# Substitutions in a Minibinder Against Candida albicans Flavohemoprotein

The target is the globin domain of flavohemoprotein from Candida albicans.

Target sequence: QLTPAQIKIILDTVPILEEAGETLTQKFYQRMIGNYDEVKPFFNTTDQKLLRQPKILAFALLNYAKNIEDLTPLTDFVKQIVVKHIGLQVLPEHYPIVGTCLIQTMVELLPPEIANKDFLEAWTIAYGNLAKLLIDLEA

Starting binder sequence: SSKERKARLRRLKKGFKEDSDEFLESLRNAKKINKKEAELKMAGIIFVYMRAVEGVPLKDESLEKEVDEIYDLMDKQMDEFKKLIN

Co-folded model of the target and the binder:
Amino acid sequence: QLTPAQIKIILDTVPILEEAGETLTQKFYQRMIGNYDEVKPFFNTTDQKLLRQPKILAFALLNYAKNIEDLTPLTDFVKQIVVKHIGLQVLPEHYPIVGTCLIQTMVELLPPEIANKDFLEAWTIAYGNLAKLLIDLEA
Amino acid sequence: SSKERKARLRRLKKGFKEDSDEFLESLRNAKKINKKEAELKMAGIIFVYMRAVEGVPLKDESLEKEVDEIYDLMDKQMDEFKKLIN
Repeated sequence: QLTPAQIKIILDTVPILEEAGETLTQKFYQRMIGNYDEVKPFFNTTDQKLLRQPKILAFALLNYAKNIEDLTPLTDFVKQIVVKHIGLQVLPEHYPIVGTCLIQTMVELLPPEIANKDFLEAWTIAYGNLAKLLIDLEA
Repeated sequence: SSKERKARLRRLKKGFKEDSDEFLESLRNAKKINKKEAELKMAGIIFVYMRAVEGVPLKDESLEKEVDEIYDLMDKQMDEFKKLIN
């Protein structure tokens, strides 16, 4: 659970994600695909830029952060889609890789006065909550 | 098998189109749009389908082409969404 201080940190990230979210997610995908052989088979190797996945993830990350105080519209709506239309191929072992790469990318790209210990802890918890939500929706 | 993976990618493309078309149509018919809620819901549709696509190992060029078509559709639907809420 996020504390009010941690929620504020996530909300304060919104302008950064609006400005530089696609750059962040591009570096995130490059780090993940470049450093973790177990995930490589799941990504298009002919698209070196991965322009669509970073764009999509940046949009999702931004709107997750903007709505961190109440994710109920997301959970109710996505649950209906999962039940009705798709089964997710959730590979629980991939979520720690994703989280580690996201945090490392933030450390690389953001100034240390922004990506400080409190910031990284808040985002680590926020990511963990999102990962759990997605895993629980498939169960 | 590659045949099963292609079939799954095609089902994901069809499902994404159906779900996103239905959502976009609901926005066209709404008298008032809650922009923040609509953005979260659209992000949810796209992200869930992106995750499902990322769960399919891409072992050959034909599978990569199927995935590219799904992402092209996602771009198209995101552009249509942006027109509706702006």

All structures and binding outcomes described here are computed predictions, not laboratory measurements.

## 1. F47L and R51M

The starting binder serves as the first parent sequence. F47L replaces a helix 2 ring resting against target Ala60 and Leu134, while R51M replaces an arginine that touches target Leu134 and hydrogen-bonds to Tyr95.

Predicted affinity is essentially unchanged, and the parent sequence stays. Binder Leu47 meets target Ala60 and Leu130, and Met51 lies among target Tyr95, Tyr127, Leu130 and Leu134. Added nonpolar contact may offset the lost hydrogen bond.

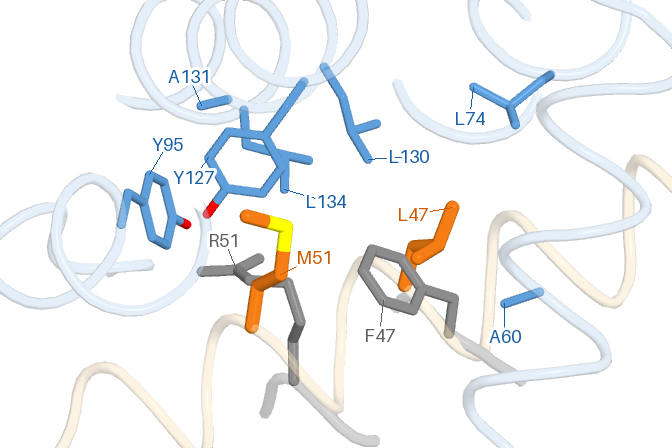
F47L and R51M near target Ala60, Tyr95, Leu130 and Leu134, with old side chains in gray, new ones in orange and target residues in blue. Here and below, any dashes link polar atoms that lie close in one sampled model; the description keeps to bonds found in a majority of the models.

## 2. V48L

V48L lengthens a helix 2 side chain that contacts target Val78 and Ile86.

The computed effect is neutral, so valine remains. Leucine reaches target Val78, Ile81, Val82 and Leu88, but binder Ile45 loses target Ile81, suggesting that packing is merely redistributed.

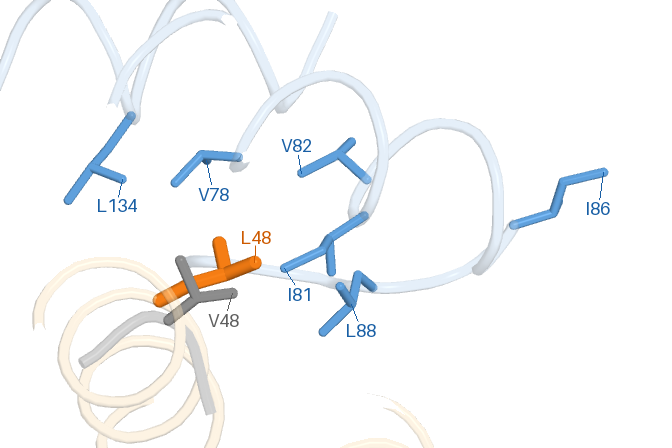
V48L among target Val78, Ile81, Val82, Ile86 and Leu88.

## 3. E54M

Binder Glu54, in helix 2, hydrogen-bonds to target Tyr29 and lies against Phe43. E54M exchanges its carboxylate for a flexible, nonpolar side chain.

Predicted affinity is higher, and this mutant becomes the parent sequence. Met54 sits against target Phe43 and Tyr95, and its backbone hydrogen-bonds to His94. Binder Arg51 also gains hydrogen bonds to the target backbone at Leu88 and Leu134. These aromatic surroundings probably suit methionine better than a charge, which is costly to remove from water.

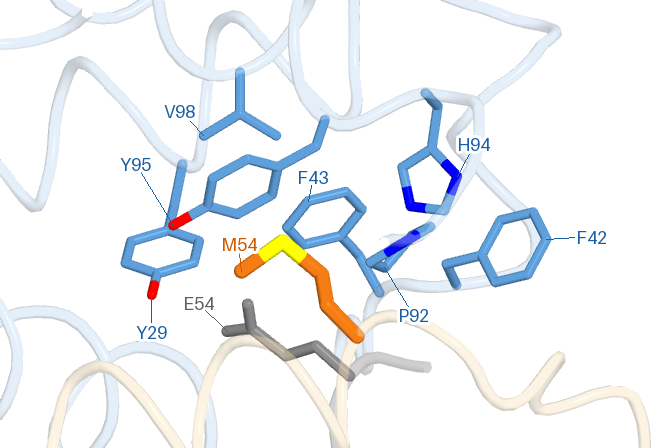
E54M with target Tyr29, Phe43, His94 and Tyr95.

## 4. K59A

K59A shortens a lysine in the binder's loop that leans on target Pro41.

The substitution is expected to hurt and is dropped. Ala59 still touches Pro41 and forms a main-chain hydrogen bond with it, but binder Glu64 parts from target Asn44, and binder Asp72 loses its salt bridge to target Arg52. The lysine may help position the loop and the following helix.

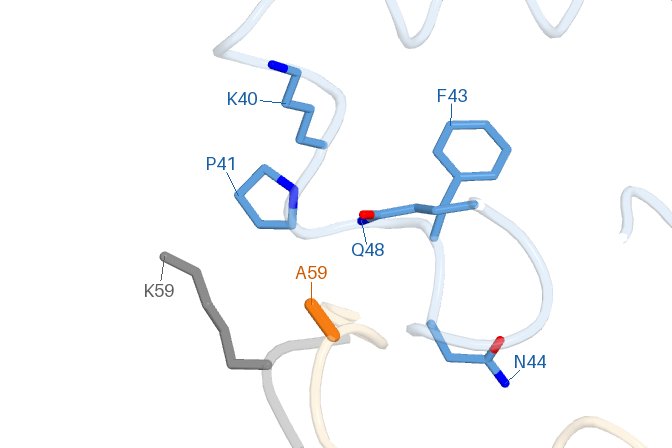
K59A beside target Lys40, Pro41 and Asn44.

## 5. P57H

In the same loop, P57H replaces a proline that rests on target Phe42.

The predicted effect is negative, so proline is retained. His57 only grazes target His94, and binder Met50 loses contact with target Leu57. Histidine probably supplies neither the compact packing nor the backbone restraint of the proline ring.

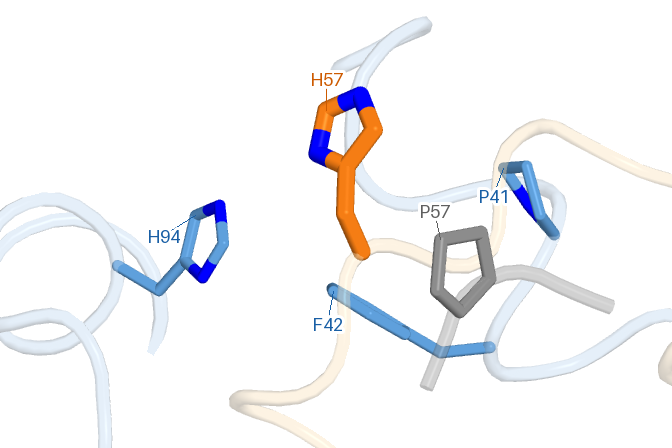
P57H with target Pro41, Phe42 and His94.

## 6. G15L and M54V

G15L adds a side chain in helix 1, where glycine lies at the edge of target His85. M54V shortens the methionine that contacts target Phe43, His94 and Tyr95.

This mutant is far inferior by the score and is discarded. Its placement on the target is too uncertain for contacts to be read. Leucine might crowd the interface, or the short, branched valine might fail to fill the methionine's space, but the effects cannot be separated.

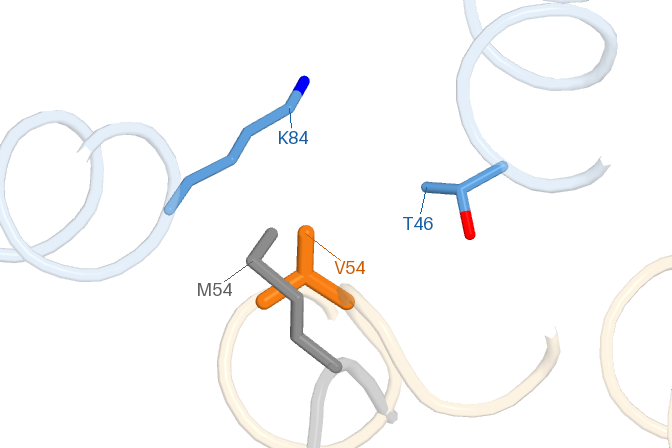
M54V, with the old binder superimposed on the new pose and target Thr46 and Lys84 drawn.

## 7. L40Q and L58F

L40Q puts an amide in helix 2, where leucine nestles among target Asn67, Leu71, Pro73 and Leu74. L58F enlarges a loop residue that touches target Phe42 and Asn44 and shares a backbone hydrogen bond with Pro41.

The pair is computed to be unfavorable, and neither is kept. Gln40 loses target Leu71, whereas Phe58 preserves its contacts and adds target Phe43. A polar group in a largely nonpolar patch is a plausible cause, although the bulkier loop may contribute.

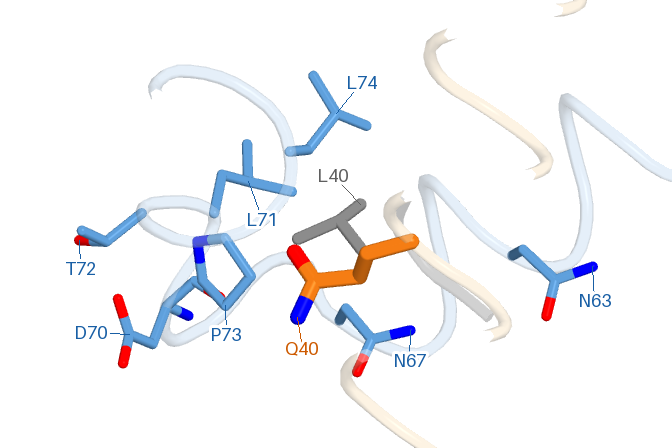
L40Q among target Asn67, Leu71, Pro73 and Leu74.

## 8. R51H and D68H

R51H replaces an arginine that now contacts target Leu91, Pro92, Tyr95 and Leu134 and hydrogen-bonds to the backbone of Leu88 and Leu134. In helix 3, D68H removes an aspartate salt-bridged to target Lys49.

The predicted effect is slightly positive, making this mutant the parent sequence. His51 fits against target Val90 and Tyr95 and hydrogen-bonds to Tyr127, while His68 makes only marginal contact. Binder Phe47 gains target Leu61 and Leu74. The compact polar ring may suit the tyrosines around position 51, though neither substitution is tested alone.

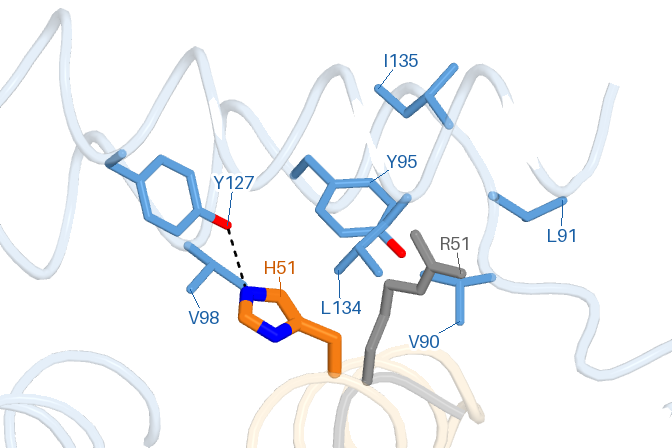
R51H with target Val90, Tyr95, Tyr127 and Leu134.

## 9. H68D and D72E

H68D restores aspartate where histidine skims target Phe42, Asp47 and Lys49. D72E lengthens another helix 3 residue, an aspartate paired with target Arg52.

By the score, the mutant ties with the parent sequence, which stands. Asp68 recovers its salt bridge to target Lys49, while Glu72 scarcely reaches Arg52. The gain and loss of ion pairs may roughly cancel.

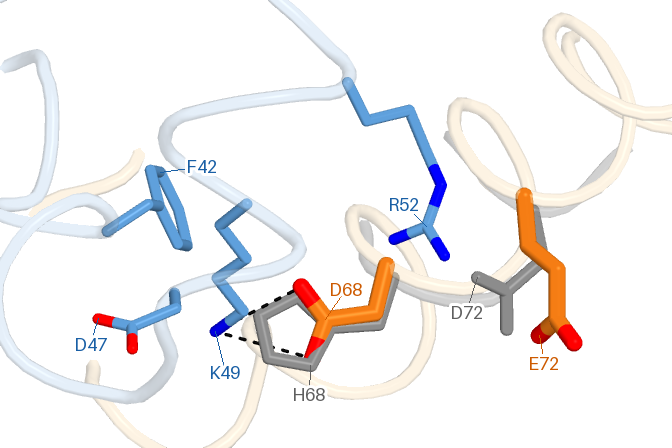
H68D and D72E near target Phe42, Asp47, Lys49 and Arg52.

## 10. L58A and H68D

L58A trims the loop leucine, now against target Val39 and Phe42, and H68D again replaces the loosely engaged histidine.

Predicted affinity hardly moves, and neither substitution is adopted. Ala58 retains target Phe42 and makes a main-chain hydrogen bond with Glu38. Binder Asp68 hydrogen-bonds to target Asn44 but approaches the like-charged Asp47. Backbone contact may compensate for a smaller side chain at position 58.

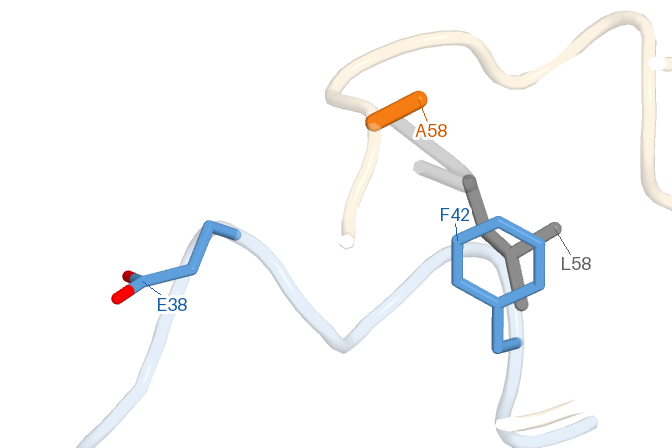
L58A near target Glu38 and Phe42, with the old binder superimposed on the new pose.

## 11. I45L and D72E

I45L moves the branch point of a helix 2 side chain touching target Phe77 and Ile81. D72E extends the aspartate salt-bridged to target Arg52.

Together they are expected to help, and both enter the parent sequence. Leu45 keeps only target Ile81, and Glu72 lies against target Leu51. Binder Glu64 gains a salt bridge to target Lys49, and binder Tyr71 reaches target Leu50. Both new residues generally favor helices more than those they replace, which may improve the fit, but their individual contributions are unresolved.

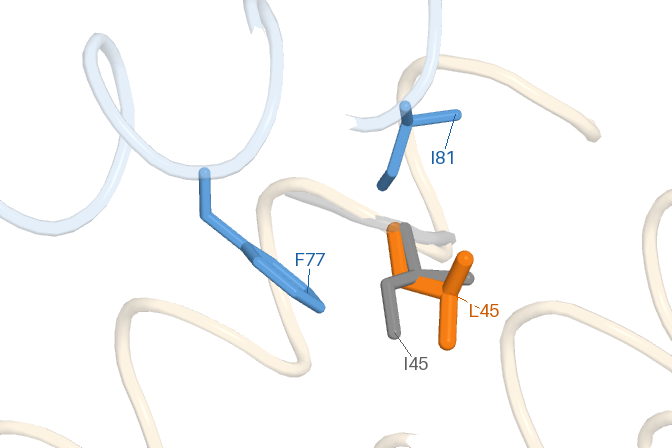
I45L beside target Phe77 and Ile81.

## 12. E61W and M74E

E61W and M74E alter lightly engaged helix 3 positions: the glutamate brushes target Phe42, and the methionine brushes target Gln53 and Ile56.

Predicted affinity is lower, leaving the parent sequence in place. Trp61 settles against target Val39 and Phe42, and Glu74 hydrogen-bonds to target Gln53. However, binder His51 loses its hydrogen bond to target Tyr127, and binder Phe47 loses target Leu74. These losses, or a charge near target Ile56, may outweigh the local gains.

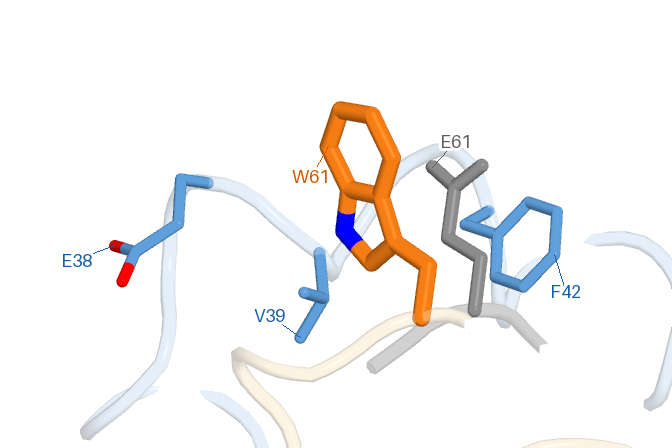
E61W with target Glu38, Val39 and Phe42.

## 13. D19F and Y71Q

D19F replaces a helix 1 aspartate that touches target Ile81, pairs with Lys84 and hydrogen-bonds to His85. Y71Q replaces a helix 3 ring lying along target Leu50 and Gln53.

No appreciable change is predicted, and the mutant is set aside. Phe19 contacts target Phe77, Gln80, Ile81 and His85, while Gln71 forms hydrogen bonds with target Gln48, Gln53 and the backbone of Phe42. Each site may trade one kind of interaction for another, or one substitution may mask the other.

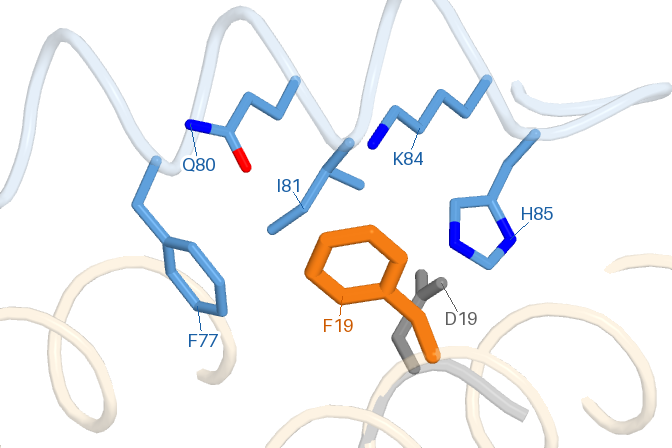
D19F near target Phe77, Gln80, Ile81, Lys84 and His85.

## 14. Y71G

Y71G removes the binder side chain that spans target Leu50 and Gln53.

The substitution is computed to be unfavorable, so tyrosine stays. Gly71 has only a faint contact with target Gln53, and binder Met50 loses target Leu57. Unlike glutamine, glycine offers no side-chain interactions in exchange, and it may also loosen helix 3.

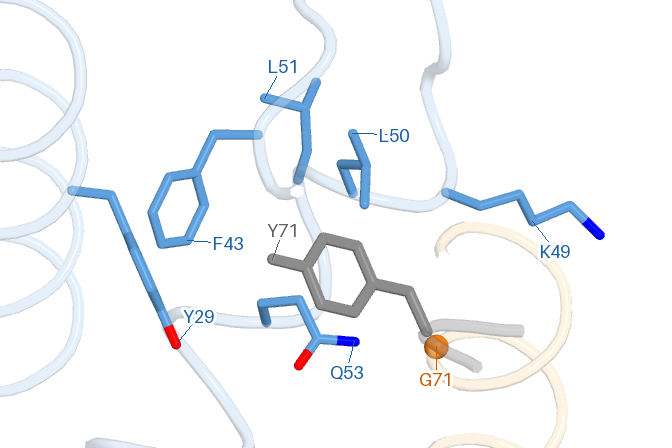
Y71G with target Lys49, Leu50, Leu51 and Gln53.

## 15. L40A and H51L

L40A shortens the leucine set among target Asn67, Leu71, Pro73 and Leu74. H51L replaces the histidine that touches target Tyr95 and Leu134 and hydrogen-bonds to Tyr127.

The mutant is inferior by the score and is not carried forward. Ala40 retains only target Asn67, and Leu51 only target Tyr95. Lost packing and the missing hydrogen bond could both contribute.

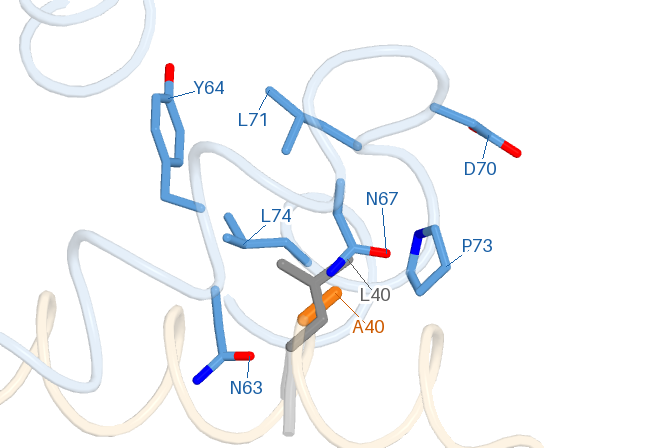
L40A among target Asn67, Leu71, Pro73 and Leu74.

## The resulting design and the target's preferences

The best design is mutant 11, which carries I45L, R51H, E54M, D68H and D72E and is far superior to the starting binder by the score.

Final sequence: SSKERKARLRRLKKGFKEDSDEFLESLRNAKKINKKEAELKMAGLIFVYMHAVMGVPLKDESLEKEVHEIYELMDKQMDEFKKLIN

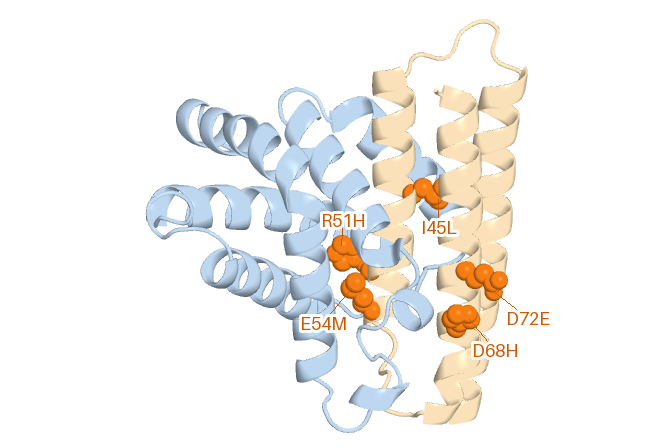
The final complex, with the target in pale blue, the binder in pale orange and side chains that differ from the start as orange spheres.

The predictions favor a largely nonpolar helix 2 at the center of the interface. The clearest preference is at binder position 54, where methionine outperforms glutamate and, in the final model, lies against target Phe28 and Tyr29. Binder Leu40 covers the target patch around Leu71 and Leu74, Leu45 meets target Ile81, and Phe47 contacts target Ala60, Tyr64, Leu74 and Leu130. Position 48 accepts valine or leucine. At position 51, histidine combines packing with a hydrogen bond to target Tyr127, though its advantage is slight and seen only alongside D68H.

Around this core, the predictions favor Pro57 and Lys59 in the binder's loop and a substantial side chain at position 71, either tyrosine or possibly glutamine. Acidic residues complement the target's basic ones in the model: binder Asp19 and Glu22 pair with target Lys84, Glu64 with target Lys49, and Asp75 and Asp79 with target Arg52.

The predictions argue against histidine at binder position 57, alanine at 59 and glycine at 71. Paired substitutions also counsel caution with a small or polar residue at 40, tryptophan at 61 with glutamate at 74, and especially leucine at 15 with valine at 54. Overall, they favor preserving the nonpolar core and the loop over simply adding contacts at the edges.